User: What is the target, and where does the binder sit on it?

Model: It is an Acidobacteriaceae protein containing an integrase DNA-binding domain, and the sequence may be just one domain of it. The binder, an antibody Fv, covers a patch of strands, their neighboring loops and part of a helix. All structures and binding effects here are inferred by computation, not observed.

User: Here are the sequences, each chain numbered sequentially, with HC for the heavy chain and LC for the light.

Target: MALTIEEIENAKPKDKKYKLADGGGLCLLIQPWGGKFWLWRYRFDGTEKNMTFGEYPLIGPKDARELHFAAKKLLASGINPMAERKAEAEAKQQEVKVLQREADNSFEKVARKWWAW

Starting design: VH: EVQLVESGGGLVQPGGSLRLSCAASGFSISNYPIHWVRQAPGKGLEWVAYIYAGTNAAYYADSVKGRFTISADTSKNTAYLQMNSLRAEDTAVYYCARGLLDEFIVSDSLEYWGQGTLVTVSS VL: DIQMTQSPSSLSASVGDRVTITCRASQSTDDELAWYQQKPGKAPKLLIYSDTNLQSGVPSRFSGSRSGTDFTLTISSLQPEDFATYYCQQGGSNATYTFGQGTKVEIK

Here is the predicted structure of the unmutated complex.
């Protein structure tokens, strides 16, 4: 039922993309070009949703199963896991932009003083 | 940041050849599938080919198979479409595009598109 | 091979209307579907990926849904900037990609 490392490594690309089931709706998607991606299809508010947990081998089966379990807990609590991930990513990106603006402003103040001489 | 710029379009006679270039910046083409999609004047979109330079996997639409060859030069970060035995029905704007792929998303969709280059096949 | 049949081929609508565009796959697969908007003289713009997911920067009046082999793009309240041609696209069968024929949305 759950995929072994050997099964994942031996999954060869085909002319058509295909999936290998890992259990609980988690699967490994094999792209024709050779990419292997952890994929989970779920339902939220009557609509099918798709969520990925990353590319093998950077994300191994243990890590994918942990991410899948955490996402299932959010879903059971009535939270759309993909929306939560997007909100977290957007918050992180906004924080980086604010820190960059603060750094740029500080550098500009120092540089302006220097050149006024 | 991410940009795709097509070039190499022009006027060519039937039976002729032309090579299109898709120069990429802001990412390595080694890590993404690069597609060619064409659009005849007043018509819809038609997928042509893609290449994944990482494994040198290349795939073609039936309408161009045997006549077109997609390739990549990772040292120039550029994909190419070699078009041979051109026909009037190959007249189109040719776009290159990059698949939507990041640490959180894998999809068959095309997120970034170039501006297109016009190929006219006319006697 | 998967064929994508997009309907209608064109429609006329007024600002504020609810607009629905459908793509039908010729056979059932787990393949994902994307929706694109294209304005004259411009490259297509991705709206929806993986059947239902809104691309970054796309207004929330756009939504996608799937039921079996039927895929739907909905614009809940049409705006002046939404007059364009819309395409569905599915990747997959035999490592090839397929676009629908397009739907032109025109002002009434």
């Amino acid at each position: 039922m759950a995929l072994t490392i050997e099964e994942i490594e031996n999954a060869k690309p085909k002319d058509k993309k295909y999936k290998l089931a890992d259990g609980g709706g988690l699967c490994l998607l094999i792209q024709p070009w050779g990419g292997k991606f952890w994929l989970w299809r779920y339902r939220f508010d009557g609509t099918e949703k798709n969520m990925t947990f990353g590319e093998y081998p950077l994300i191994g089966p243990k890590d994918a199963r942990e991410l899948h379990f955490a996402a299932k807990k959010l879903l059971a609590s009535g939270i759309n896991p993909m929306a939560e991930r997007k909100a977290e990513a957007e918050a992180k990106q906004q924080e980086v932009k604010v820190l960059q603006r603060e750094a740029d402003n500080s550098f500009e103040k120092v540089a302006r003083k220097w050149w006024a001489w | 940041e991410v940009q795709l710029v097509e070039s190499g379009g022009g006027l060519v006679q039937p039976g002729g050849s032309l090579r299109l270039s898709c120069a990429a910046s802001g990412f390595s083409i080694s890590n993404y599938p690069i597609h060619w999609v064409r659009q005849a004047p007043g018509k819809g979109l038609e997928w042509v080919a893609y290449i994944y330079a990482g494994t040198n996997a290349a795939y073609y639409a039936d309408s161009v198979k045997g006549r077109f060859t997609i390739s990549a030069d990772t040292s120039k970060n550029t994909a190419y479409l070699q078009m041979n035995s051109l026909r009037a029905e190959d007249t189109a704007v040719y776009y290159c595009a990059r698949g939507l792929l990041d640490e959180f998303i894998v999809s068959d969709s095309l997120e970034y598109w170039g501006q297109g280059t016009l190929v006219t096949v006319s006697s | 091979d998967i064929q994508m049949t997009q309907s209608p081929s064109s429609l006329s609508a007024s600002v504020g209307d609810r607009v629905t565009i459908t793509c039908r796959a010729s056979q059932s697969t787990d393949d994902e579907l994307a929706w694109y908007q294209q304005k004259p003289g411009k490259a297509p713009k991705l709206l929806i990926y993986s059947d239902t997911n809104l691309q970054s920067g796309v207004p929330s009046r756009f939504s996608g849904s799937r039921s079996g082999t039927d895929f739907t793009l909905t614009i809940s309240s049409l705006q002046p900037e939404d007059f364009a041609t819309y395409y569905c696209q599915q990747g997959g069968s035999n490592a090839t990609y397929t676009f629908g024929q397009g739907t032109k949305v025109e002002i009434k």

HC Val106, in CDR-H3, packs against the target's Phe37 and Thr52. How would V106L change the interaction?

Model: It is predicted to weaken it, so the starting design remains the working design. The variant has no reliable pose to read contacts from. Leucine reaches farther than valine and may not fit against these strands.

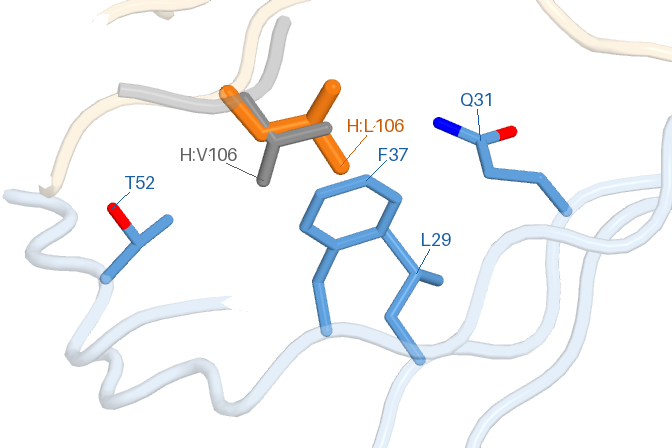
HC V106L near target Leu29, Gln31, Phe37 and Thr52, with the old side chain gray, the new one orange and target residues blue. The close-ups each come from a single predicted structure, whose polar contacts are dashed; the discussion ignores those that don't recur across predictions.

User: HC Glu103 only grazes the target's Gly54. HC Phe104 lies against target Arg85, and its backbone hydrogen-bonds to that residue and Thr52. Would a variant with both E103F and F104I bind better or worse?

Model: Better, by prediction, and both mutations enter the working design. HC Phe103 packs on the target's Arg85 and Ala89. HC Ile104 makes a backbone-to-backbone hydrogen bond with target Thr52 and packs on Met82, Arg85 and Lys86, although HC Ile105 loses its own bond to Thr52. Arginine and lysine have long hydrocarbon stems, so the pair probably helps by covering more of the helix's nonpolar surface. Neither mutation can be credited alone.

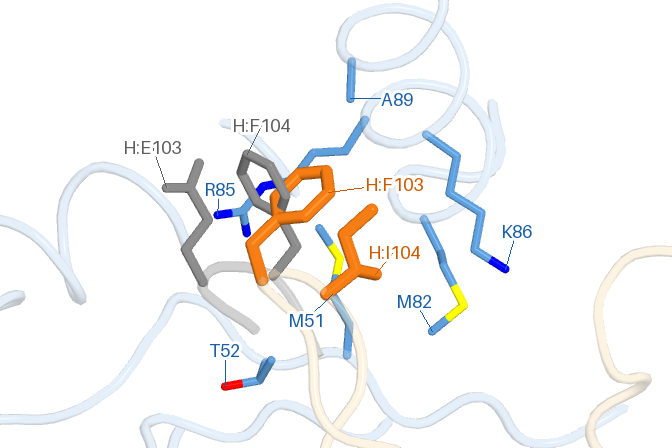
HC E103F and F104I with target Thr52, Met82, Arg85, Lys86 and Ala89.

User: HC Ile104 now touches both that strand and the helix. Compare the I104V variant with the working design: which binds more tightly?

Model: They look equivalent in the predictions, and isoleucine stays. Valine keeps the same backbone bond and helix contacts, while HC Ile105 gains packing on target Met82. The smaller nonpolar side chain seems sufficient.

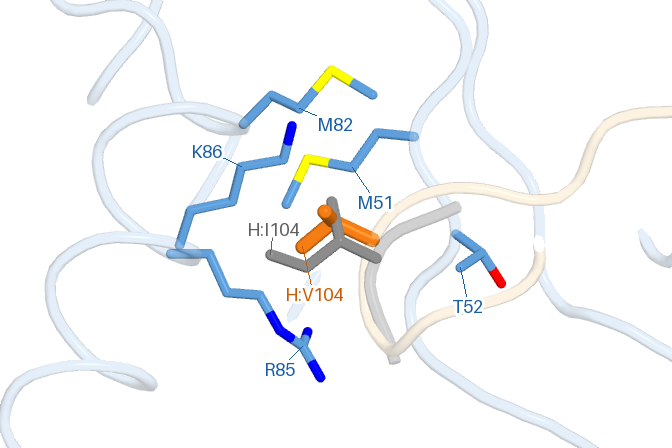
HC I104V with target Thr52, Met82, Arg85 and Lys86.

User: Would HC I104T, replacing the same isoleucine against target Met82, Arg85 and Lys86, help or hurt?

Model: It is predicted to hurt badly and is dropped. Threonine still bonds to target Thr52 through its backbone, but the helix packing disappears and the pose shifts, with LC Asn94 settling against target Lys16. Threonine has nearly valine's shape, with a hydroxyl in place of a methyl, so polarity is the likely problem.

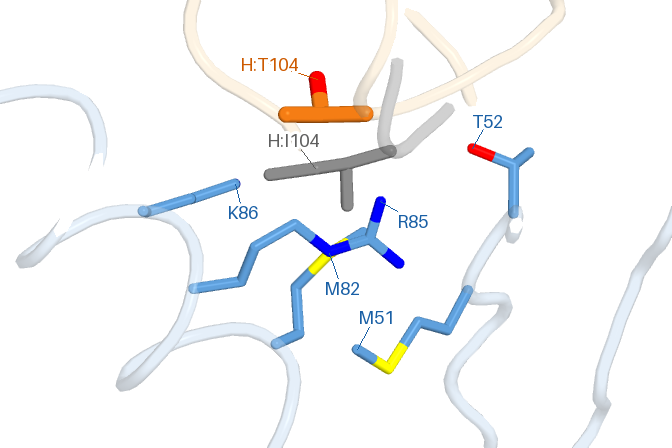
HC I104T with target Thr52, Met82, Arg85 and Lys86.

User: HC Leu101 rests against the target's Trp33 and Phe37. How would L101I change the interaction?

Model: It is expected to strengthen it, and the mutation joins the working design. Isoleucine touches the same two rings, and HC Tyr59 loses its packing on target Pro32, so the contacts don't explain the gain. Branching closer to the backbone may give a snugger fit.

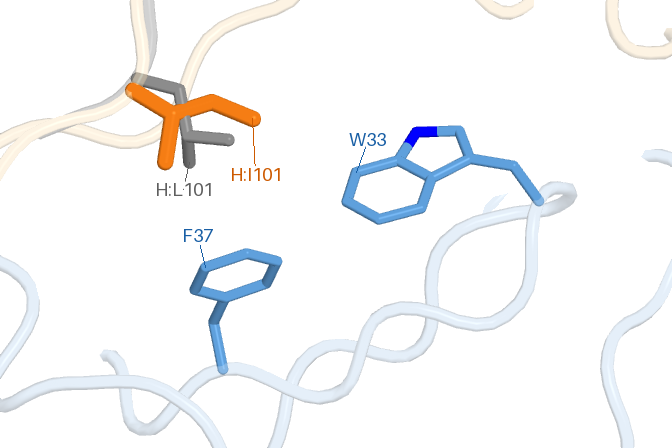
HC L101I beside target Trp33 and Phe37.

User: HC Tyr52, in CDR-H2, also packs on target Trp33. Would the Y52K variant bind better or worse?

Model: Neither; predicted binding is about the same, and tyrosine is retained. Lysine also lies against the tryptophan, and HC Tyr59 regains its packing on target Pro32. A long, flexible side chain can apparently stand in for the aromatic ring.

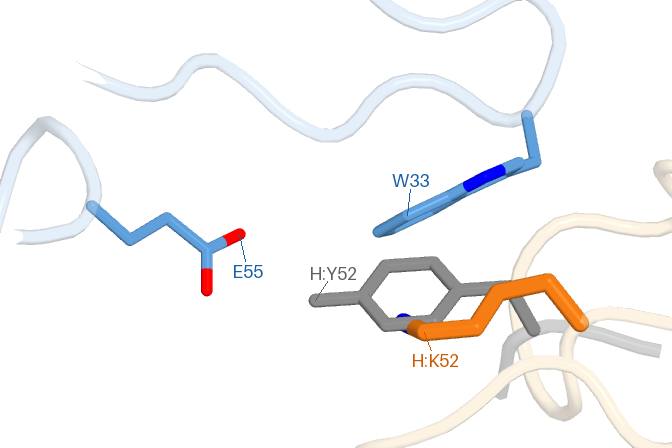
HC Y52K with target Trp33 and Glu55.

User: Now compare HC Y52I, replacing that same tyrosine against target Trp33, with the working design. Which binds more tightly?

Model: The working design does, by a wide predicted margin, so it stands. Isoleucine still touches the tryptophan, but HC Thr55 loses its hydrogen bond to that residue's backbone and HC Ala57 loses its packing there. Unlike tyrosine and lysine, isoleucine branches right beside the backbone, which may disturb how the loop sits around the ring.

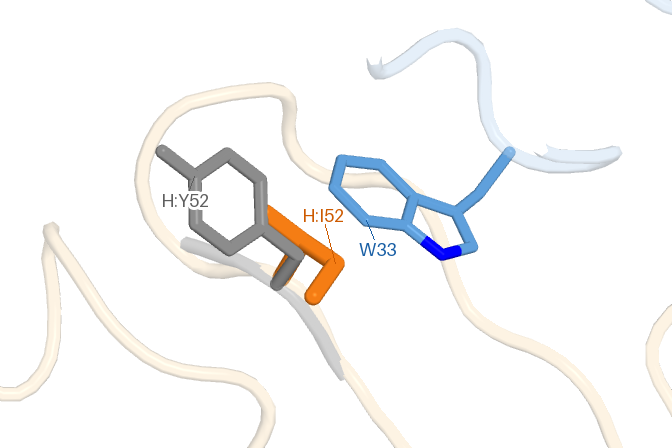
HC Y52I beside target Trp33, with the old binder overlaid on the new pose.

User: HC Ile105 makes only glancing contact with the target's Thr52 and Met82. Would I105L help or hurt?

Model: It hurts greatly in the predictions, so isoleucine stays. Yet the backbones of HC Leu105 and Ile104 pick up hydrogen bonds to target Thr52, and LC Asp30 gains a salt bridge with target Arg41. Those contacts don't account for the loss. Isoleucine may help hold CDR-H3 in shape.

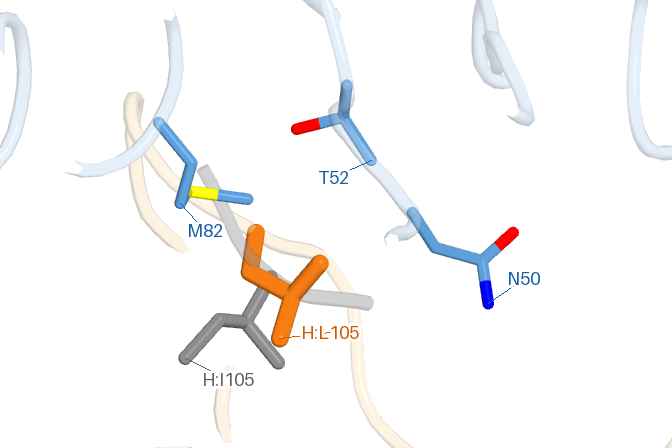
HC I105L with target Asn50, Thr52 and Met82.

User: HC Tyr59 hydrogen-bonds to the backbone of target Pro32, and HC Val106 currently packs on target Leu29, Phe37 and Thr52. How would Y59M and V106L together change the interaction?

Model: They are predicted to weaken it sharply, and neither is kept. No dependable pose emerges. Methionine lacks the hydroxyl that presumably makes tyrosine's bond, but V106L was already unfavorable alone in the starting design, so the cost of Y59M cannot be separated out.

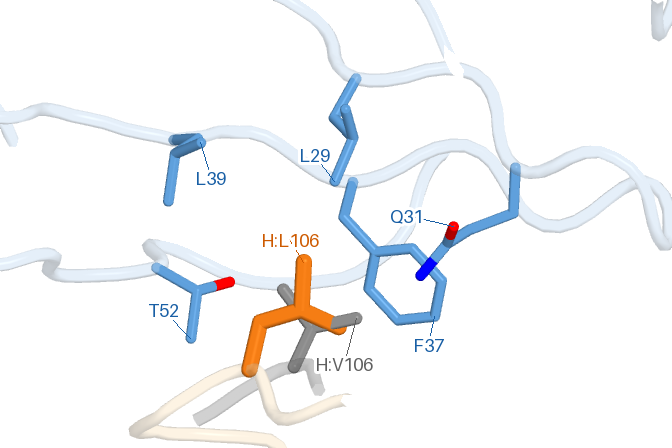
HC V106L with target Leu29, Gln31, Phe37, Leu39 and Thr52.

User: LC Glu32, in CDR-L1, forms a salt bridge with the target's Lys17. Would the E32R variant bind better or worse?

Model: Much worse, according to the predictions, so glutamate remains. The variant cannot be placed on the target with confidence. Reversing the charge probably turns attraction to the lysine into repulsion.

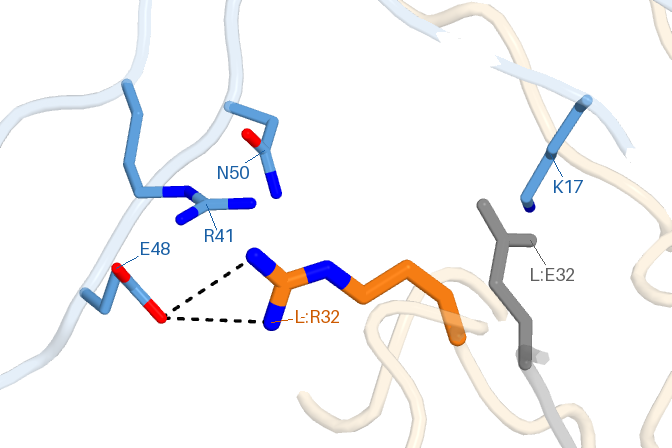
LC E32R with target Lys17, Arg41, Glu48 and Asn50.

User: LC Tyr49, a framework residue, just brushes target Met82. Between the Y49F variant and the working design, which binds more tightly?

Model: Neither; they are modelled as equivalent, and the working design is unchanged. Phenylalanine has no consistent target contact, while HC Tyr59 again packs on target Pro32. The tyrosine's hydroxyl seems to contribute little.

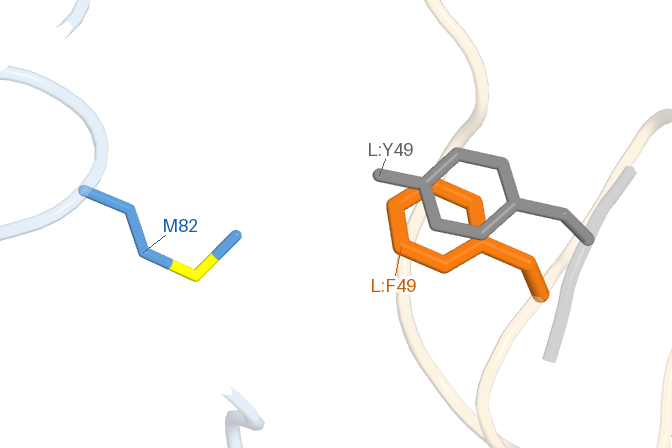
LC Y49F near target Met82.

User: HC Gly99, at the base of CDR-H3, has no lasting contact with the target. Would G99N help or hurt?

Model: It is predicted to help, and it is carried into the working design. Asparagine makes no steady contact either, so the interface offers no direct explanation. Replacing a flexible glycine may steady the loop.

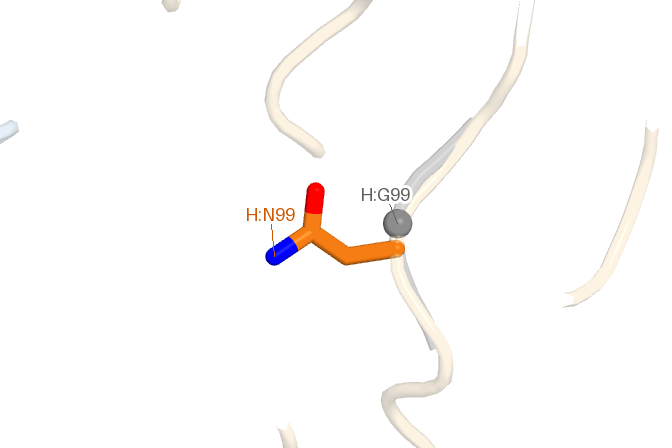
HC G99N, with no target residue close enough to be drawn.

User: LC Ser93, in CDR-L3, shares a backbone-to-backbone hydrogen bond with target Lys17. How would S93D change the interaction?

Model: By prediction it likely wouldn't change it, so serine stays. Aspartate forms a salt bridge with target Lys16, but the backbone bond is gone. The exchange may simply be even, since exposed salt bridges often add little.

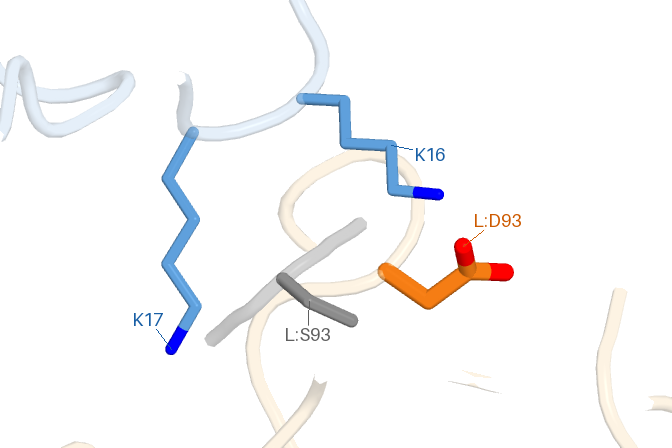
LC S93D with target Lys16 and Lys17.

User: HC Thr55 hydrogen-bonds to the backbone of target Trp33. Would the T55Y variant bind better or worse?

Model: Worse, in the predictions, and it is set aside. Tyrosine packs on the target's Trp33, Gly34 and Gly35 and hydrogen-bonds to Glu55. However, threonine's bond is lost, and HC Ile101 no longer packs on target Phe37. The bulky ring may gain its contacts at the expense of better ones.

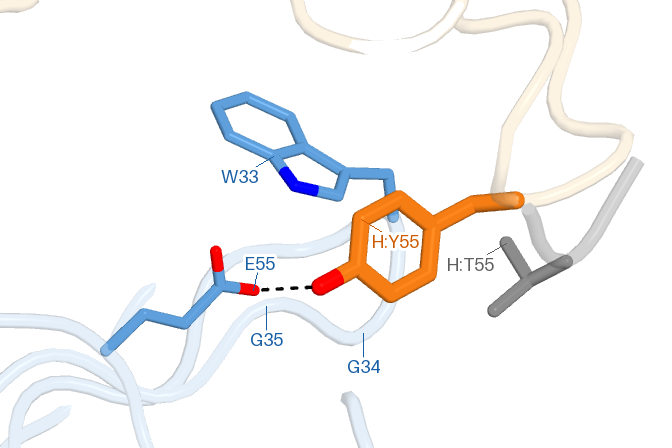
HC T55Y with target Trp33, Gly34, Gly35 and Glu55.

User: Which design is best overall?

Model: The one carrying HC G99N, L101I, E103F and F104I, with the LC unchanged. It is predicted to bind far better than the start, with a confidently modelled interface.

Final design: VH: EVQLVESGGGLVQPGGSLRLSCAASGFSISNYPIHWVRQAPGKGLEWVAYIYAGTNAAYYADSVKGRFTISADTSKNTAYLQMNSLRAEDTAVYYCARNLIDFIIVSDSLEYWGQGTLVTVSS VL: DIQMTQSPSSLSASVGDRVTITCRASQSTDDELAWYQQKPGKAPKLLIYSDTNLQSGVPSRFSGSRSGTDFTLTISSLQPEDFATYYCQQGGSNATYTFGQGTKVEIK

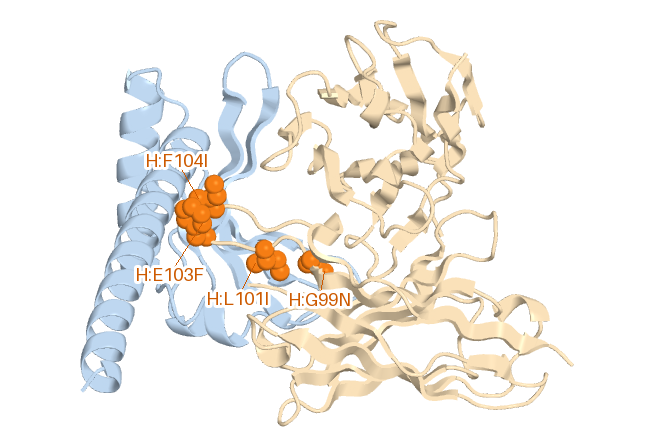
The whole final complex, with the target pale blue, the binder pale orange and side chains that differ from the start as orange spheres.

User: What does this target want from a binder?

Model: The predictions favor close packing around the target's Trp33, supplied by HC Pro33, Tyr50, Tyr52, Ala57 and Ile101, with HC Thr55 and Tyr59 hydrogen-bonding to that target loop's backbone. HC position 52 accepts tyrosine or lysine.

In CDR-H3 they favor nonpolar side chains of particular shapes: Ile101 and Val106 against target Phe37, Ile105 by target Met82, and Phe103 paired with isoleucine or valine at 104 against the helix bearing Arg85 and Lys86. The backbone at HC 104 pairs with target Thr52, and asparagine is preferred to glycine at HC 99.

The target's Lys17 suits acidic partners such as HC Asp108 and LC Glu32, while LC Ser93 and Ala95 make backbone bonds to that same target loop.

The predictions argue against arginine at LC 32 and, in the HC, against isoleucine at 52, tyrosine at 55, polar threonine at 104, and leucine at 105 or 106.